User: The target is a Halobacterial output domain-containing protein from Haloferacales, possibly just one domain of it.

Target sequence: MTNSKVRDGRVAAQIQRTHVGGYQTSCGTEKPSTAVVLAVAKIIGTDPLALPQLAGTIDPDALDSIITNGDGDAQVTFGYASCDITVTNDKEIRIITNSE

Starting antibody Fv, with the heavy chain (HC) and light chain (LC) each numbered sequentially: VH: DVQLQESGPSLVKPSQTLSLTCSVTGDSVTSDDWSWIRKFPGNRLEYMGYVDDDGDTDYNPSLKSRISITRDTSKNQYYLDLNSVTTEDTATYYCANGDFNYWGQGTLVTVSA VL: DIVLTQSPATLSVTPGNSVSLSCRASQSVLKYLHWYQQKSHESPRLLIKFVSRSLSGIPSRFSGSGSGTDFTLSINSVETEDFGMYFCQQNYNNLLTFGGGTKLEIK

Computed backbone of the complex, before any changes:
């Protein structure tokens, strides 16, 4: 399985590299806030505990509420740990790293 | 440094299969996604498809009945086959990696009776 | 398909002047919009990825801006080596599409 094939279930948190250098993953069974932290840690190659606290950037409970309870095409875009993060109401996470 | 080079015929007759090779040096063909893009007369660019690091493919729907992209890991090459060509397939064909930061020089293929 | 519409089709400019090239998407592509330069007899060259991130070696006179559906490539103080074609390209979905191009030519 590659970055072009997203699977649900036991591999739902696999991070797929998109063309031109972006990343895409899903929340799987995690809350959006947790999924963001875990995905960024894996992309950067560091321990999640070594990352800045998400709460220092965006309210994690508000993020979770907007994505989980939002109607229509809700999405939230924010900067975190030198990445641009977009989370959409279908619980997809798109990540663009700011480092080359 | 990664380098890509297209090779193949410059002239193909209508109804035949257009077959091109992209030779990759400086990286393994299994380490990236590898794409084909073409540029028509009049400067229109069209993404054709790719083969990924697992060997799986994704194709532009407009070409899906006629296109095949394959690779040979032992030769470090990947290939384009476009079946049943017409004069509308006349274009400069480029190979490129998945990030589109490495491109071949391009090869002009003319489809003419 | 996501259609990218570039305007103008041709832009005539005297070296030293500044220009802006427009790319509009038929639906939002977020920041998944990239700019290429193609000079005569050369392959496309990726200039800017993700709207505003210049690749290494790209002159600082090139900059990008925008988001969603409206994007701009700006070239401050155009130089003679800048003439050629400019394309935008999106990768918001798996069917990557390019704009029709803007030709930058000497006035």
């Amino acid at each position: 399985m590659t970055n072009s094939k997203v699977r649900d279930g036991r591999v739902a948190a696999q991070i797929q590299r998109t063309h031109v250098g972006g990343y895409q993953t899903s929340c799987g069974t995690e809350k959006p806030s947790t999924a963001v932290v875990l995905a960024v840690a894996k992309i950067i190659g560091t321990d999640p505990l070594a990352l800045p606290q998400l709460a220092g950037t965006i309210d994690p409970d508000a993020l979770d509420s907007i994505i989980t309870n939002g109607d229509g095409d809700a999405q939230v875009t924010f900067g975190y740990a030198s990445c641009d993060i977009t989370v959409t109401n279908d619980k997809e996470i798109r990540i663009i790293t700011n480092s080359e | 440094d990664v380098q890509l080079q297209e090779s193949g015929p410059s002239l193909v007759k209508p109804s035949q299969t257009l077959s091109l090779t992209c030779s990759v040096t400086g990286d393994s063909v299994t380490s990236d996604d590898w794409s084909w893009i073409r540029k028509f007369p009049g400067n229109r660019l069209e993404y054709m498809g790719y083969v990924d690091d697992d060997g799986d493919t994704d194709y532009n729907p407009s070409l899906k009945s006629r296109i095949s992209i394959t690779r040979d890991t032992s030769k470090n090459q990947y290939y384009l086959d476009l079946n049943s060509v017409t004069t509308e397939d006349t274009a400069t064909y480029y190979c490129a990696n998945g990030d589109f930061n490495y491109w071949g020089q391009g090869t002009l293929v003319t489809v003419s009776a | 398909d996501i259609v990218l519409t570039q305007s103008p089709a041709t832009l005539s400019v005297t070296p030293g002047n500044s220009v802006s090239l427009s790319c509009r998407a038929s639906q939002s592509v977020l920041k998944y919009l990239h700019w290429y330069q193609q000079k005569s007899h050369e392959s496309p060259r990726l200039l800017i990825k993700f709207v505003s991130r210049s690749l290494s070696g790209i002159p600082s006179r090139f900059s990008g801006s925008g988001s969603g559906t409206d994007f701009t490539l700006s070239i401050n103080s155009v130089e003679t080596e800048d003439f050629g074609m400019y394309f935008c390209q999106q990768n918001y979905n798996n069917l990557l599409t390019f704009g029709g191009g803007t030709k930058l030519e000497i006035k």

Expert: Every structure and change in binding described here is a computed prediction, not a measurement.

User: What happens with HC D52H + LC Y92D?

Expert: The design scores below the start. LC Y92, in CDR-L3, lies against target R94 and hydrogen-bonds to it through its backbone, while HC D52, in CDR-H2, has no steady contact. After the swaps, the complex cannot be modelled with confidence. Losing the aromatic ring beside R94 may be the cost, but the two effects cannot be separated.

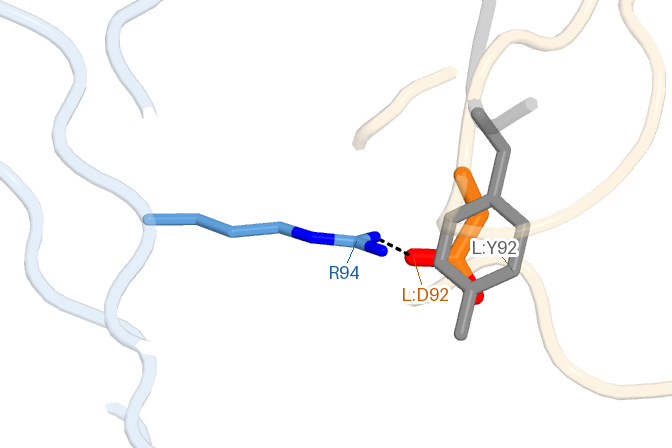
LC Y92D beside target R94, with the old side chain gray, the new one orange and the target's residues blue. Here and below, any dashes link polar atoms that lie close in one sampled model; the text counts only contacts that most of the models share.

User: How about LC N91L?

Expert: Predicted binding is weaker. LC N91, in CDR-L3, hydrogen-bonds to the backbone of target H19. Leucine is similar in size but its side chain cannot make that bond, which may be why no reliable pose emerges.

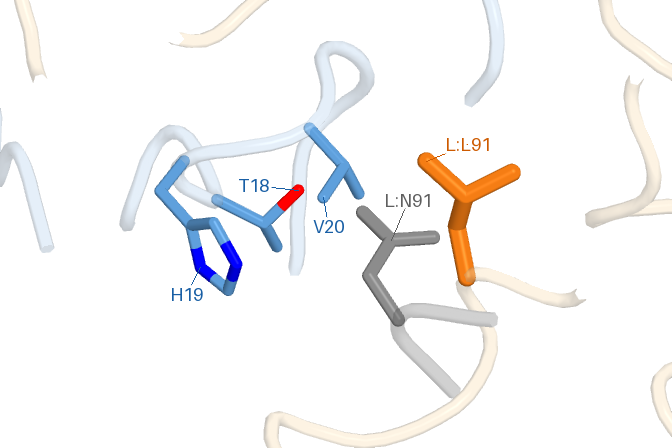
LC N91L with target T18, H19 and V20.

User: And LC Y92F alone?

Expert: It ranks about level with the start, which remains the running best. Phenylalanine still rests against target R94, although the backbone hydrogen bond drops out. The ring seems to matter more than its hydroxyl.

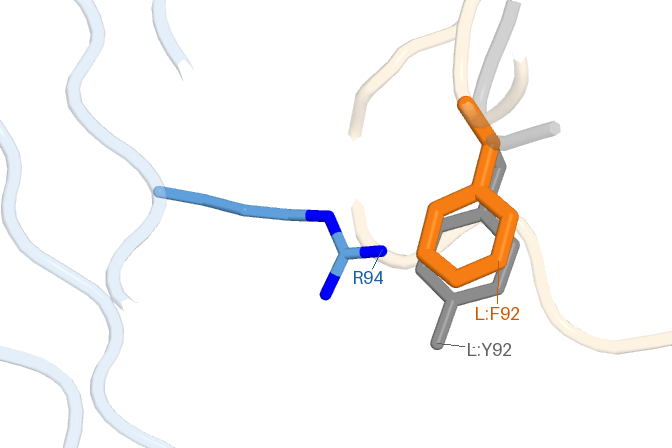
LC Y92F next to target R94.

User: What does HC G98F do?

Expert: It comes out far ahead in the prediction and becomes the running best. HC G98, in CDR-H3, offers only backbone hydrogen bonds, to target H19 and V20. Phenylalanine keeps the bond to H19, gives up the one to V20 and lays its ring against target R17, T18 and H19. HC Y47 and HC F100 also close in on H19. The ring probably fills space that glycine leaves empty.

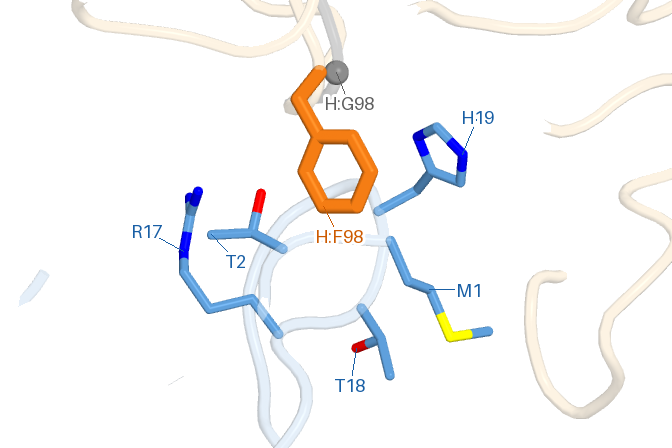
HC G98F with target M1, T2, R17, T18 and H19.

User: From there, what about HC D52N + HC F98N?

Expert: This pair ranks lower than the running best. HC 52 has no lasting contact either way. HC N98 trades the ring's packing for added hydrogen bonds with target T18, H19 and V20. HC D32 gains a salt bridge with target R17, while HC D99 loses its bond to the V20 backbone. The polar contacts probably fail to replace the ring's buried surface, though HC D52N could contribute.

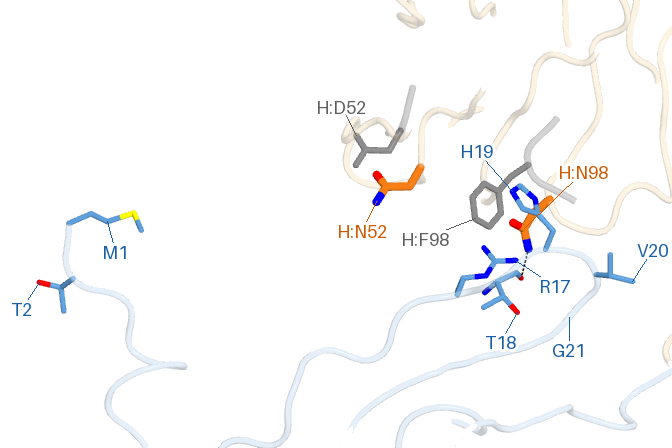
HC D52N + HC F98N, with target residues including R17, T18, H19 and V20.

User: How does LC L30I fare?

Expert: The prediction is essentially unchanged, so leucine stays. LC L30, in CDR-L1, sits against T86 on a target strand. Isoleucine keeps that contact and also reaches target Q75, to no evident benefit. Either hydrophobic shape appears to fit.

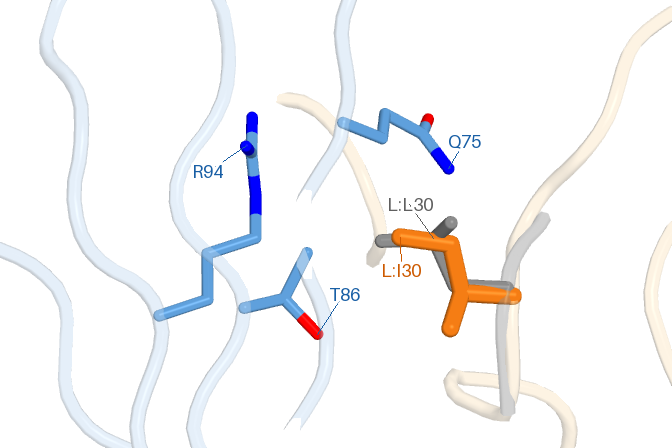
LC L30I near target Q75, T86 and R94.

User: What about LC Y92W?

Expert: It scores above the running best and is carried forward. In the running best, LC Y92 only packs against target R94. Tryptophan covers both R94 and target T86, and the backbones of LC W92 and LC N91 hydrogen-bond to R94. The broader ring plausibly suits the arginine's long, flat side chain while reaching the neighbouring strand.

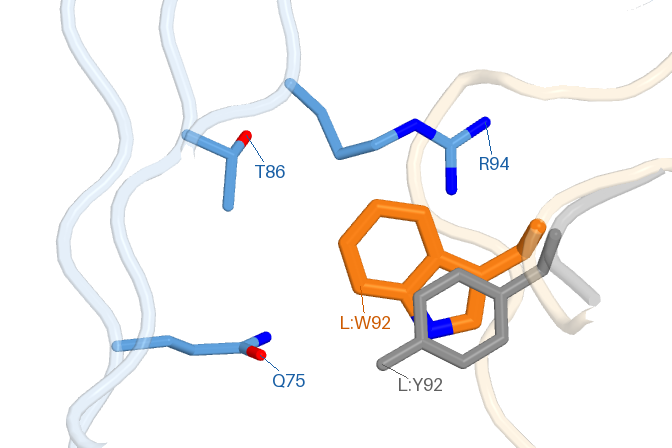
LC Y92W with target Q75, T86 and R94.

User: And HC Y50Q?

Expert: The design falls behind in the prediction. HC Y50, in CDR-H2, packs against target N3 and H19 and hydrogen-bonds to N3. Glutamine has only a hydrogen bond to H19, and HC Y47 loses its own bond to that residue. An aromatic wall beside the histidine seems more useful than a flexible polar partner.

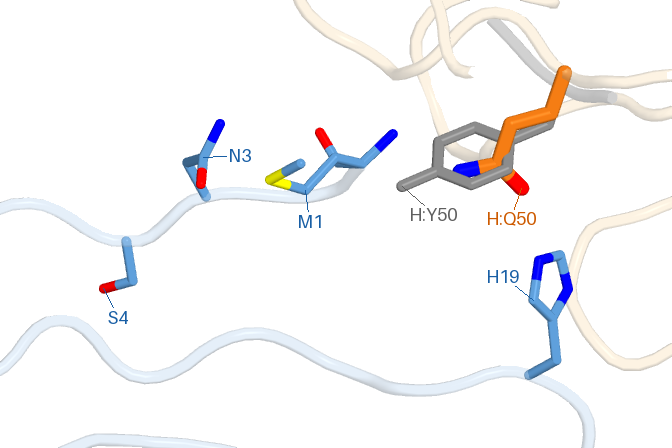
HC Y50Q among target M1, N3, S4 and H19.

User: What comes of HC T57A + LC N93S?

Expert: Predicted binding is stronger, and both swaps join the running best. Neither HC 57 in CDR-H2 nor LC 93 in CDR-L3 touches the target consistently, before or after. The contacts do not explain the gain, and neither swap can be credited alone.

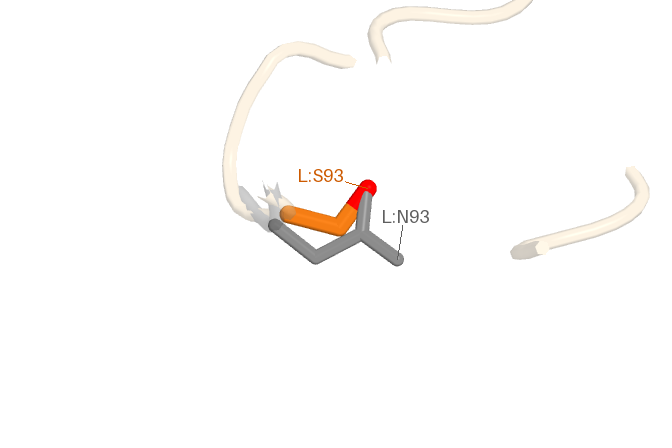
LC N93S, with no target residue close enough to be drawn.

User: How does LC Y32A do?

Expert: It ranks far lower. LC Y32, in CDR-L1, lies across target R94 and I96, and alanine is too short to hold either. A new contact between HC D33 and target T2 does not compensate. The tyrosine probably provides an important cover for this strand's nonpolar surface.

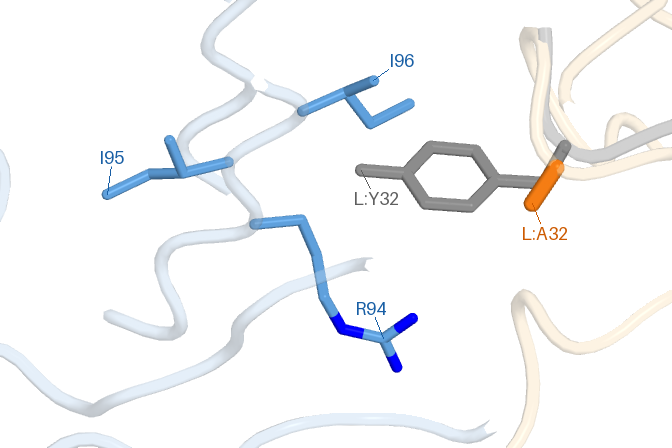
LC Y32A facing target R94, I95 and I96.

User: What about LC N94L?

Expert: It scores about the same and is not kept. LC N94, in CDR-L3, shares a backbone-to-backbone hydrogen bond with target M1, whereas leucine has no steady contact. That link to the target's N-terminus appears to add little.

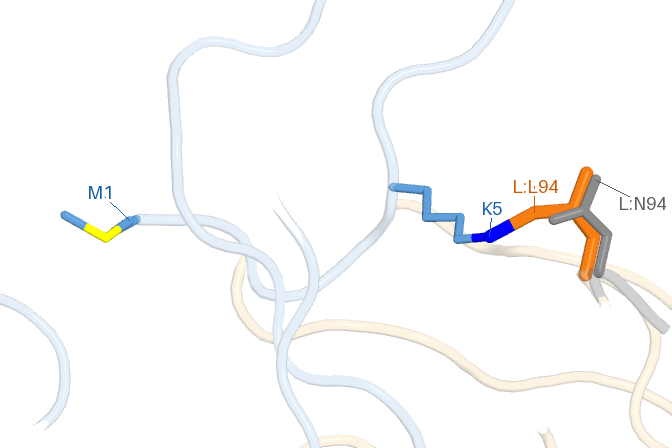
LC N94L near target M1 and K5.

User: And LC K49A?

Expert: Predicted binding is much weaker. LC K49, a framework residue just before CDR-L2, presses against target V20, which alanine only grazes. The pose shifts: HC Y47 loses its hydrogen bond to target H19, HC Y50 its packing on H19, and LC R53 its bond to target N98. The lysine's long side chain may help seat the target loop, with consequences for both chains.

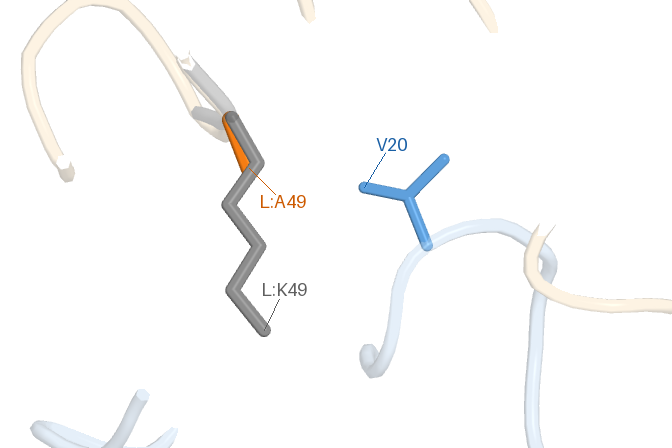
LC K49A beside target V20.

User: What does LC L30S give?

Expert: It scores below the running best. Leucine packs against target T86, while serine only brushes target Q75, T77 and T86. LC N91 also loses its backbone bond to target R94, and a salt bridge gained between LC K49 and target E100 does not make up the difference. Since isoleucine is tolerated, this position seems to need hydrophobic bulk.

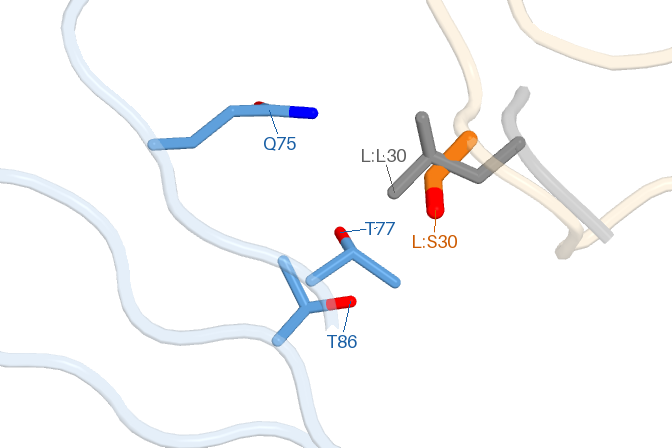
LC L30S with target Q75, T77 and T86.

User: How about LC N94D?

Expert: The ranking hardly moves, and asparagine stays. Aspartate, like leucine, loses the backbone bond to target M1 and makes no stable contact instead. The position looks tolerant of both charged and hydrophobic side chains.

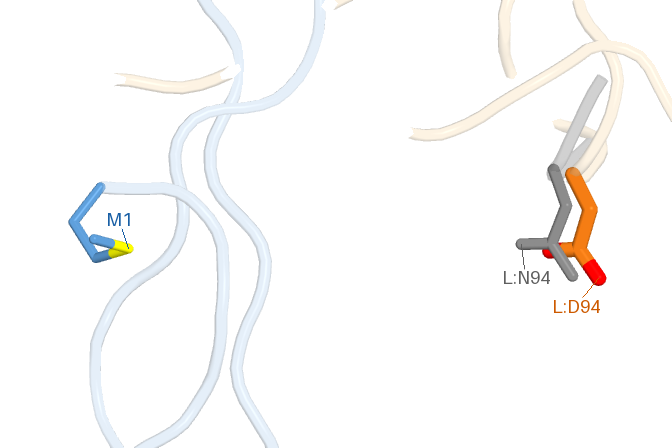
LC N94D near target M1.

User: And LC L95P?

Expert: It comes out roughly even in the prediction, so the running best stands. LC L95, in CDR-L3, only skims target M1, and proline has no persistent contact. There is little to lose, and any stiffening of the loop brings no visible benefit.

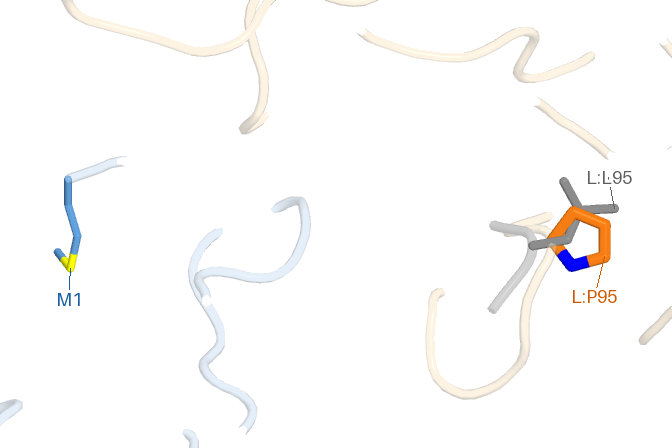
LC L95P near target M1.

User: Which design is best overall, and what does this target want from a binder?

Expert: The best carries HC T57A + HC G98F + LC Y92W + LC N93S. It ranks far higher than the start, with a confidently predicted interface.

Its sequence: VH: DVQLQESGPSLVKPSQTLSLTCSVTGDSVTSDDWSWIRKFPGNRLEYMGYVDDDGDADYNPSLKSRISITRDTSKNQYYLDLNSVTTEDTATYYCANFDFNYWGQGTLVTVSA VL: DIVLTQSPATLSVTPGNSVSLSCRASQSVLKYLHWYQQKSHESPRLLIKFVSRSLSGIPSRFSGSGSGTDFTLSINSVETEDFGMYFCQQNWSNLLTFGGGTKLEIK

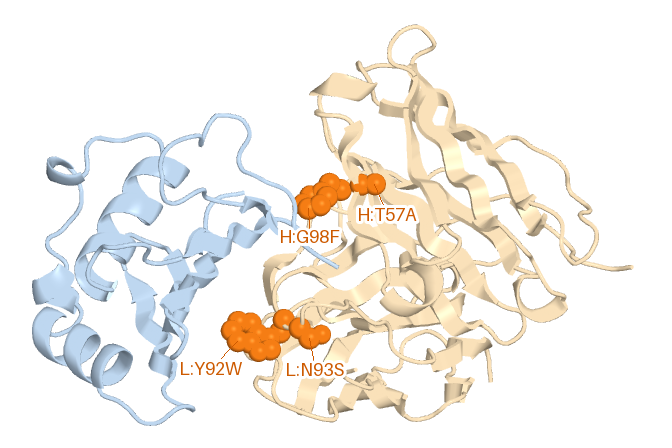
The final complex, with the target pale blue, the binder pale orange and the side chains that differ from the start as orange spheres.

The predictions favor enclosing the target's H19 and V20 loop with large side chains. HC F98, which gives the largest gain, and HC Y50 are best aromatic among the variants tried, and HC Y47, HC F100 and LC L96 complete the surroundings of H19. LC 91 favors asparagine, which can bond to the H19 backbone, and LC 49 favors the long lysine against V20.

On the target strands bearing T86, R94 and I96, the predictions favor tryptophan at LC 92, tyrosine at LC 32 and leucine or isoleucine at LC 30. Salt bridges from HC D32 and HC D99 to target R17, and from LC K31 to target D84, are also modelled, though no swap tests them. LC 94 and LC 95 tolerate the changes tried, and the benefit of HC T57A + LC N93S remains unexplained.

The predictions argue against shrinking LC Y32, LC K49 or LC L30, placing leucine at LC 91, or trading the aromatic rings around target H19 for polar side chains, even when new hydrogen bonds appear.